# Fitting a minibinder to a YafQ family toxin

The surface this binder covers on its target, a bacterial YafQ family toxin from a type II toxin-antitoxin system, spans an arginine-rich helix, strands with both hydrophobic and charged side chains, and neighboring loops. The binder has 86 residues.

Target sequence: MKYALAQTSQFKRELKRAVRRGCDLAAIRDVVHQLADGIPLPPRHRDHALTGNFAGFRECHVTPDWLLVYLIDGKHRKNPTLSRIFKKVSSQT

Starting binder: MSDRERLEALLARLRAALARVPDEDSPDPDARQDRRFVRERHLESIAAVEAELRRGPDARLEYLGPGSYRLSSGIYVTTLEYLPDQ

Predicted complex (target, then binder):
Amino acid sequence: MKYALAQTSQFKRELKRAVRRGCDLAAIRDVVHQLADGIPLPPRHRDHALTGNFAGFRECHVTPDWLLVYLIDGKHRKNPTLSRIFKKVSSQT
Amino acid sequence: MSDRERLEALLARLRAALARVPDEDSPDPDARQDRRFVRERHLESIAAVEAELRRGPDARLEYLGPGSYRLSSGIYVTTLEYLPDQ
Repeated sequence: MKYALAQTSQFKRELKRAVRRGCDLAAIRDVVHQLADGIPLPPRHRDHALTGNFAGFRECHVTPDWLLVYLIDGKHRKNPTLSRIFKKVSSQT
Repeated sequence: MSDRERLEALLARLRAALARVPDEDSPDPDARQDRRFVRERHLESIAAVEAELRRGPDARLEYLGPGSYRLSSGIYVTTLEYLPDQ
């Protein structure tokens, strides 16, 4: 069953910022489509639940440099709501 | 490099990332929410890494990829940057 996709205004602003800073838009779109289709993400995306004050959110790696934090409706699991995109600090040697 | 040394390095990176989150209040409610979210994520990650270090010789750090780790507690830790412009 496919999920309805919701993009918050916060996500849209952060997406524009992330693209300006080098995030691959095609990669984000591909992950978003898989989430909306309810397809489990491949292991390389390291999709996982968050805990503590962030319980209910999930996080995955769109690319090695960029994270997507998203919410699935906790009562009904109807909508991946795309909340935030972050640049992580890569481990540079 | 031992897992303890890697945990200490990760802790230092998390603390540095937290320090880069601006302290000043913003009149923009969205910016305030973003700063709180990122700050709280860093604080939780720091606490989790400190708890792992307190395990002593049993402390472990699983490398999952650049900036991405899992602790023996099962908690995921990711080094985040605050992105200042909206």

Every structure and binding effect here is a computational prediction, not a measurement. Each trial is built on the current lead and compared with it. Residues are the binder's unless marked as the target's.

## The third strand and second helix

Trial 1 puts isoleucine in place of Thr79, which hydrogen-bonds from the third strand to the backbone of target Val89. In this binder, the mutation is a predicted improvement, and it joins the current lead. Ile79 keeps the backbone pairing and now packs against that valine, so the gain probably comes from hydrophobic contact by a strand-friendly, beta-branched residue. Asp85 also gains a salt bridge to target Arg13.

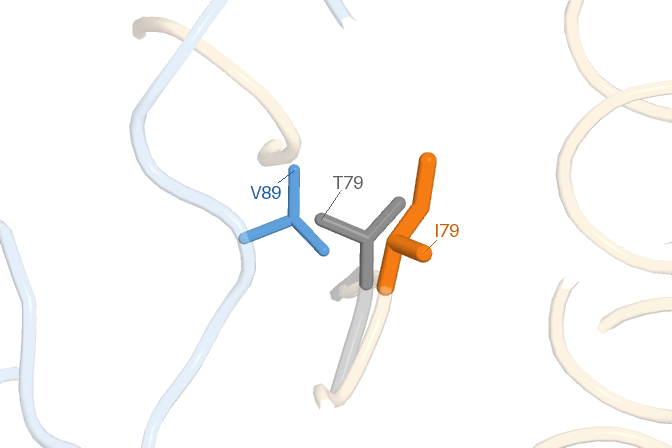
Isoleucine (new side chain, orange) in place of Thr79 (old, gray), beside target Val89 (blue). The close-ups each come from a single predicted structure, whose polar contacts are dashed; the discussion ignores those that don't recur across predictions.

Trial 2 puts serine in place of Asp34 and phenylalanine in place of Leu80. Asp34, on the second helix, bridges to target Arg13, Arg17 and Arg84, while Leu80 only grazes the target around Leu67. With both present, the modelled hold loosens sharply. Ser34 trades the bridges for a hydrogen bond to target Glu14, Phe80 meets target Leu67 and Phe86, and Leu83 loses target Arg17 and Trp66. Either lost charge or added bulk could be responsible.

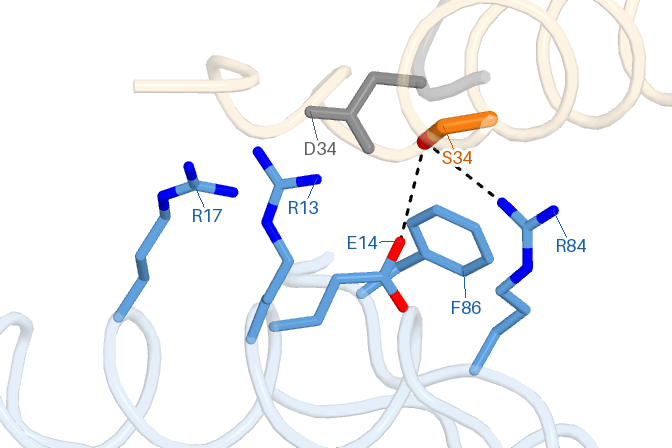
Serine in place of Asp34, with target Arg13, Glu14, Arg17 and Arg84.

Trial 3 tests methionine in place of Phe37 and tyrosine in place of Leu83. Phe37 sits on target Phe54, Arg84 and Phe86; Leu83, in the tail, nestles among target Arg17, Arg21, Trp66 and Lys87. For this pair, the computed verdict is strongly unfavorable. Met37 keeps the same partners, but Tyr83 loses target Arg17 and Trp66. A poor fit in the tail is plausible, although the helix sheds some packing too.

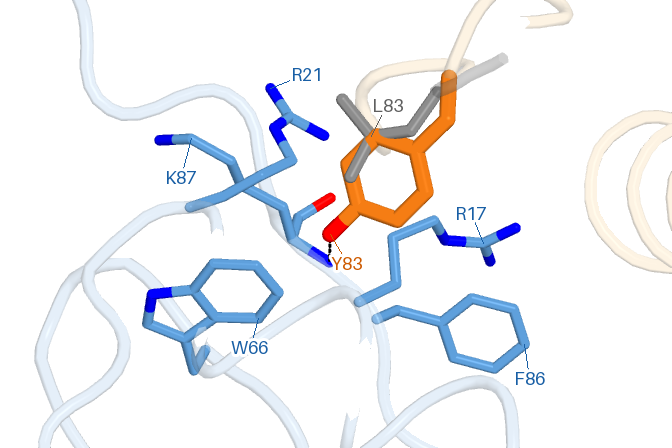
Tyrosine in place of Leu83, with target Arg17, Arg21, Trp66 and Lys87.

Trial 4 puts tyrosine in place of Asp30, a helix residue salt-bridged to target Arg13. The variant is predicted to be neutral for binding and is not kept. Tyr30 lies against target Ser9, Gln10 and Arg13, and Asp28 picks up a bridge to that arginine, perhaps offsetting bridges lost here and elsewhere.

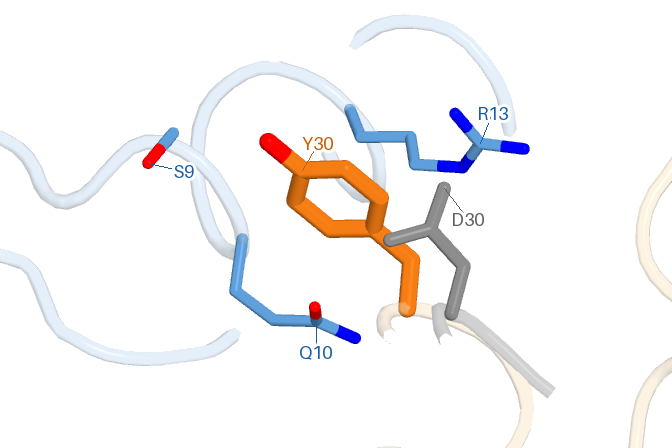
Tyrosine in place of Asp30, with target Ser9, Gln10 and Arg13.

Trial 5 puts glutamate in place of Phe37, removing the ring that rests on target Phe54, Arg84 and Phe86. The target is now expected to be engaged less well than by the current lead. Glu37 forms a salt bridge with target Arg84 but leaves both phenylalanines, and the charge pair apparently cannot repay that aromatic packing.

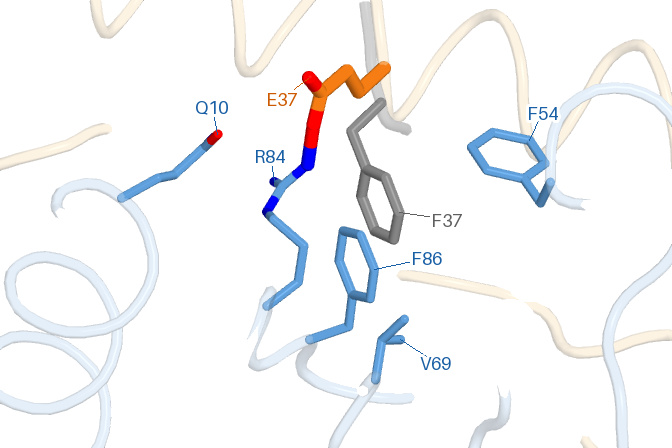
Glutamate in place of Phe37, with target Phe54, Arg84 and Phe86.

## The target's loops and the binder's tail

Trial 6 puts aspartate in place of both Glu44 and Tyr76. Glu44 lies along target Gly52, Asn53 and Phe54, and Tyr76 leans on target His48. The pair leaves predicted binding about as it is and is not carried forward. Asp44 no longer reaches target Phe54 but keeps the hydrogen bonds to target Asn53, and Asp76 still meets the histidine, which may explain the tolerance.

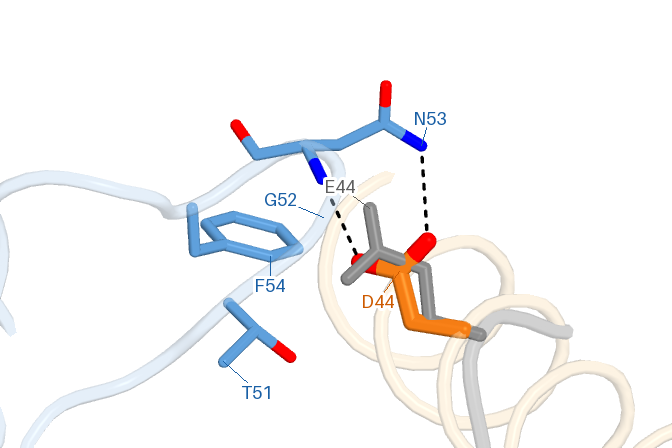
Aspartate in place of Glu44, with target Gly52, Asn53 and Phe54.

Trial 7 has phenylalanine in place of Pro66 and glutamate in place of Leu83. Pro66, in a loop, rests on target Ser90 and Ser91 and hydrogen-bonds through its backbone to target Lys88; Leu83 fills the site beside target Trp66. Introduced together, they are a large predicted setback. No reliable bound arrangement emerges, so there are no new contacts to explain it.

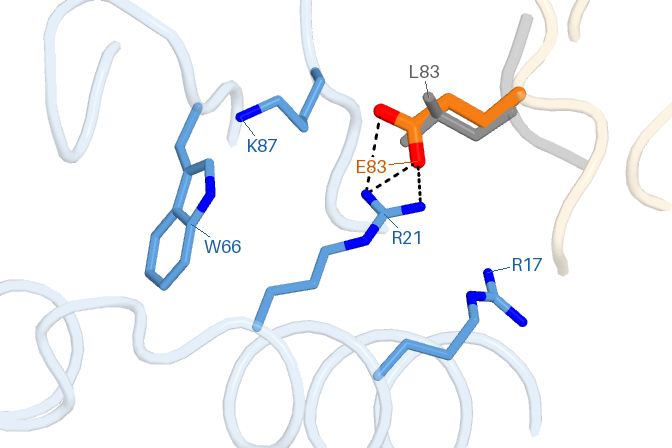
Glutamate in place of Leu83, with target Arg17, Arg21, Trp66 and Lys87.

## The strand pairing

Trial 8 puts phenylalanine in place of Ile79, the partner of target Val89. With the ring present, the hold is expected to loosen. Backbone pairing and packing persist, but Glu81 and Asp85 lose salt bridges to target Lys87 and Arg17, respectively. Hydrophobicity alone seems insufficient here, and isoleucine's compact shape may seat the strand better.

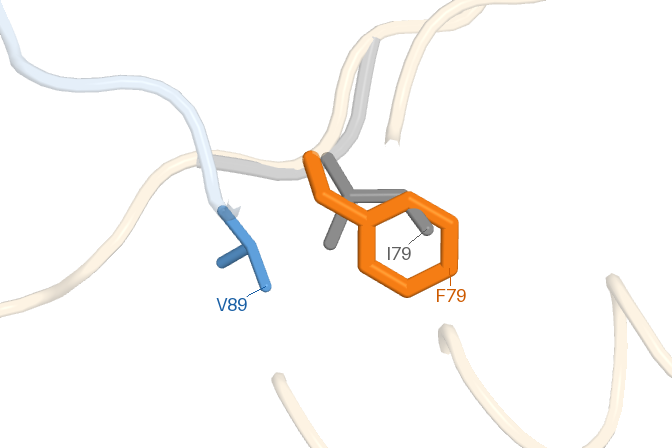
Phenylalanine in place of Ile79, beside target Val89.

Trial 9 combines isoleucine in place of Leu80 with glutamate in place of Asp85. Leu80 makes only glancing contact, and Asp85 bridges from the tail to target Arg13 and Arg17. Here the predicted verdict is favorable, and both mutations join Ile79 in the current lead. Ile80 packs against target Phe86, while Glu85 gives up the bridges and merely brushes target Arg17. The new packing is a tempting explanation, but neither mutation is tested alone.

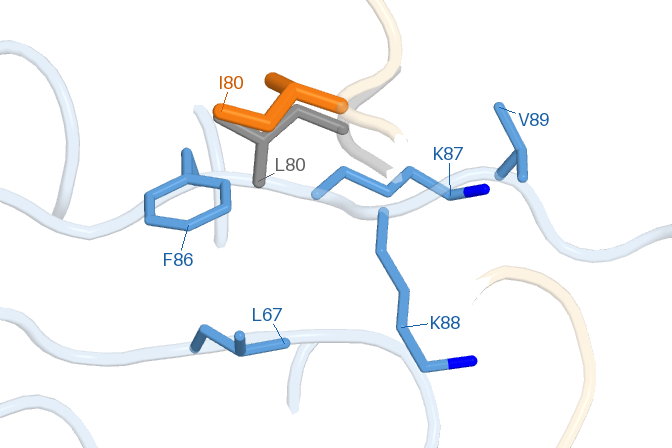
Isoleucine in place of Leu80, with target Leu67 and Phe86 through Val89.

## Charges on the second helix

Trial 10 puts valine in place of Arg41 and serine in place of Leu83. Arg41 stretches across target Leu50 and Phe54 and pairs with target Glu59; Leu83 contacts target Arg17, Arg21 and Trp66. This variant is computed to be strongly destabilizing for binding. It cannot be placed on the target with confidence. Shortening both side chains may remove two anchors at once.

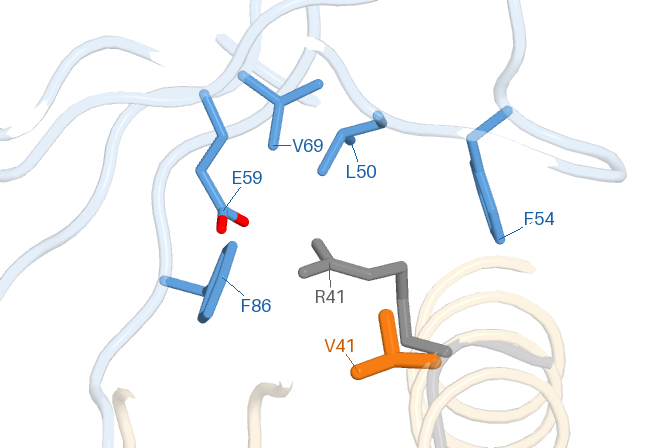
Valine in place of Arg41, laid onto the earlier design's pose, with target Leu50, Phe54 and Glu59.

Trial 11 puts threonine in place of Asp34, which now bridges to target Arg13 and Arg84 while sitting near the like-charged target Glu14. In the model, the target is engaged about as well as by the current lead, which stays unchanged. Thr34 hydrogen-bonds to target Arg84, and relief from repulsion may balance the lost bridges. This hints that lost charge alone does not explain trial 2.

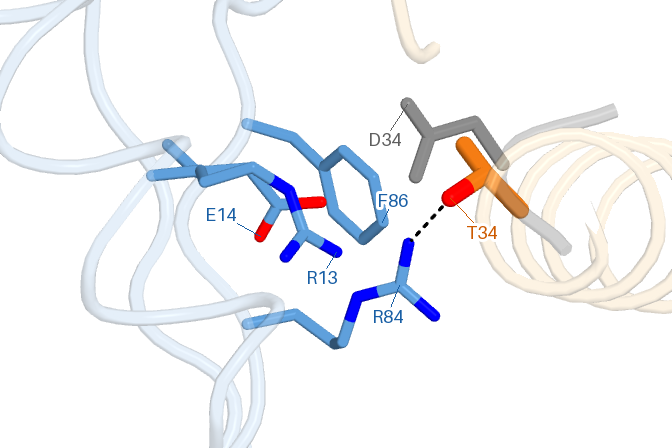
Threonine in place of Asp34, with target Arg13, Glu14 and Arg84.

## The loop between strands, the helices and the tail

Trial 12 puts tyrosine in place of Gly67, a loop residue that skims target Lys88 and Val89. The mutation greatly weakens predicted binding. Tyr67 reaches target Ser90, but Pro66 loses both that serine and its backbone hydrogen bond to target Lys88. The loop probably depends on glycine's small size or backbone freedom.

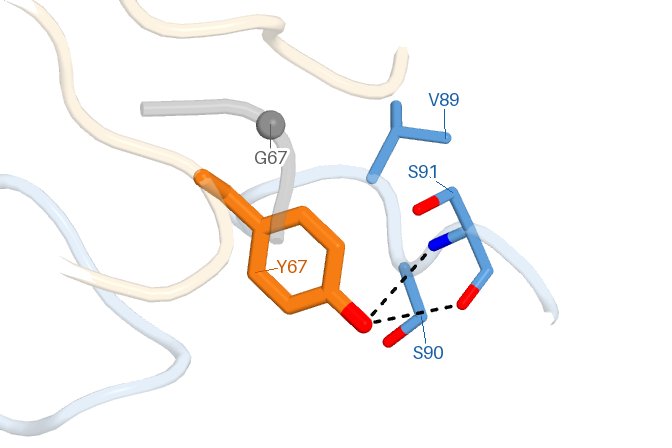
Tyrosine in place of Gly67, with target Val89, Ser90 and Ser91.

Trial 13 has arginine in place of Glu40 and aspartate in place of Leu64. Glu40 touches target Phe54; Leu64, on the first strand, holds target Arg46 through packing and a backbone hydrogen bond. Brought into this binder, the pair is a computed setback. Arg40 still touches the phenylalanine, whereas Asp64 hardly reaches the arginine despite its opposite charge. Lost leucine packing may matter, as may added positive charge near a basic surface.

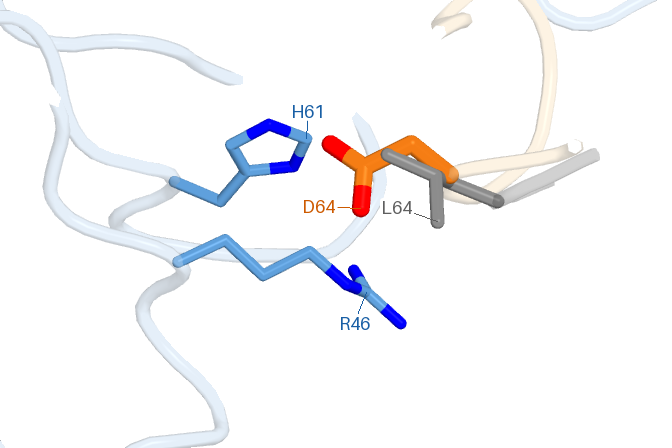
Aspartate in place of Leu64, with target Arg46 and His61.

Trial 14 puts lysine in place of the binder's own Arg13 and asparagine in place of Arg41. The former, on the first helix, hydrogen-bonds to the backbone of target Ser91; the latter engages target Leu50, Phe54 and Glu59. Given both mutations, the predicted hold loosens greatly, and no trustworthy complex results. The echo of trial 10 points toward Arg41 without isolating it.

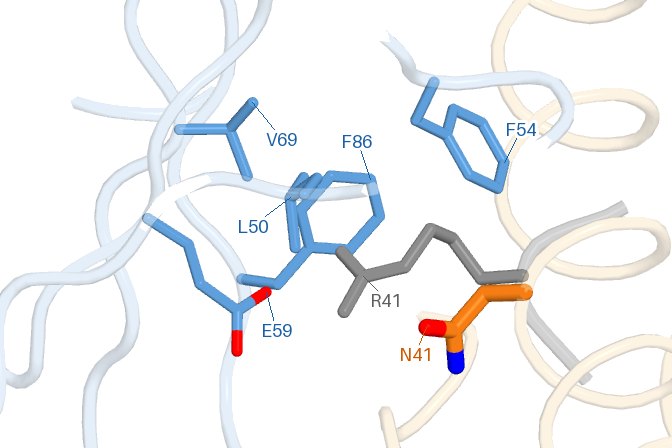
Asparagine in place of Arg41, with target Leu50, Phe54 and Glu59.

Trial 15 puts aspartate in place of both Glu40, beside target Phe54, and Pro66, beside target Lys88, Ser90 and Ser91. The modelled verdict on this pair is unfavorable. Asp40 keeps its contact. Asp66 retains the backbone hydrogen bond but leaves the serines for target Pro64 and a salt bridge with target Arg46, possibly a poor trade for proline's rigidity and fit.

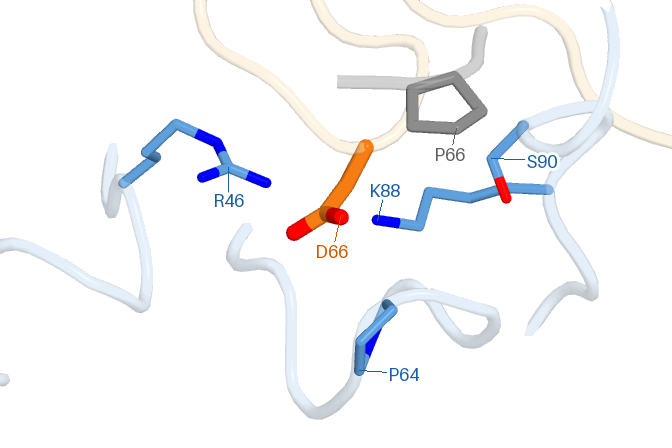
Aspartate in place of Pro66, with the old binder laid onto the new pose, near target Arg46, Pro64, Lys88 and Ser90.

Trial 16 puts tyrosine in place of Glu81, which touches target Val89 and holds target Lys87 by packing, backbone pairing and a salt bridge. The change is predicted to destabilize binding. Tyr81 keeps the backbone pairing and spreads across target Lys87 through Val89, so the missing salt bridge is the likely cost.

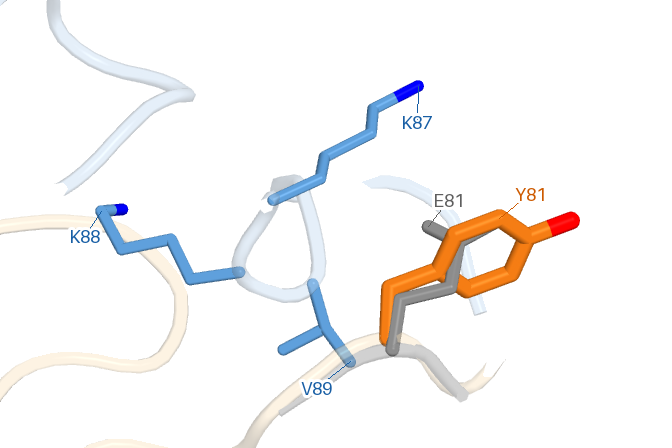
Tyrosine in place of Glu81, with target Lys87, Lys88 and Val89.

Trial 17 has leucine in place of Pro66, which rests on target Ser90 and Ser91, and aspartate in place of Leu83, which lies against target Arg17, Arg21 and Trp66. Together they sharply weaken computed binding. Leu66 shifts to target Pro64 and Asp65, Asp83 is left with a salt bridge to target Arg21, and Glu81 loses its bridge to target Lys87. Lost packing at either site could be the cause.

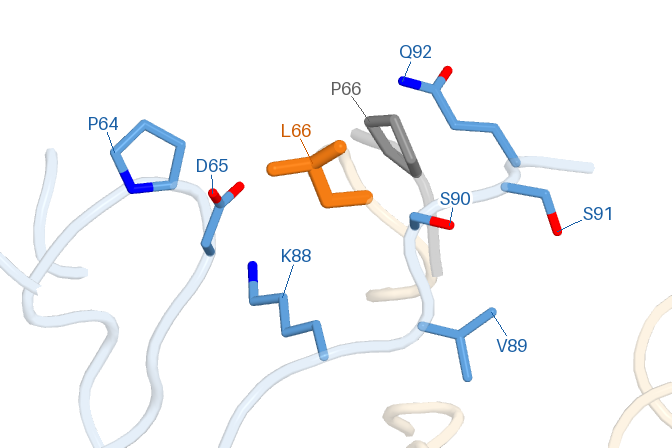
Leucine in place of Pro66, with target Pro64, Asp65 and Lys88 through Gln92.

## The whole interface

The best design comes from trial 9, with isoleucine in place of both Thr79 and Leu80 and glutamate in place of Asp85. It is predicted to bind far better than the start, through a confidently modelled interface.

Final binder: MSDRERLEALLARLRAALARVPDEDSPDPDARQDRRFVRERHLESIAAVEAELRRGPDARLEYLGPGSYRLSSGIYVTIIEYLPEQ

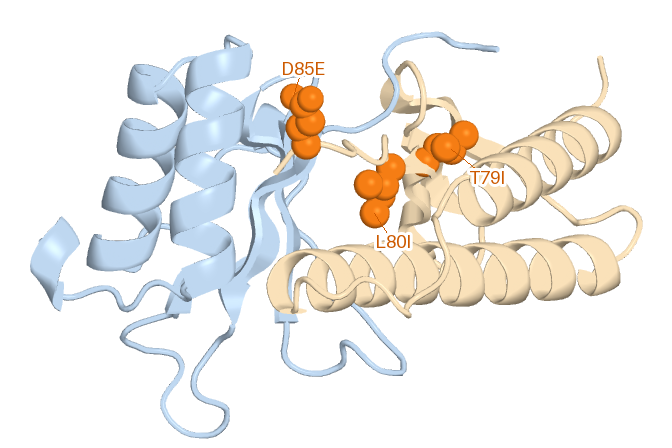
The final complex, with the target pale blue, the binder pale orange and the side chains changed from the start as orange spheres.

The predictions favor a binder that pairs its backbone with target Lys87 and Val89, using compact, beta-branched hydrophobic residues at 79 and probably 80, and glutamate at 81. On the helix, they favor an aromatic Phe37 against target Phe54 and Phe86, and in the loop, glycine at 67. They also support a long, basic Arg41 reaching target Glu59, a rigid Pro66, and leucines at 64 and 83 against target Arg46 and Trp66, respectively, although that evidence comes only from paired mutations.

Positions 30, 34, 44 and 76 look more forgiving. The predictions argue against aromatic rings at 67, 79 and 81, and against swapping well-packed side chains for acids merely because target arginines lie nearby.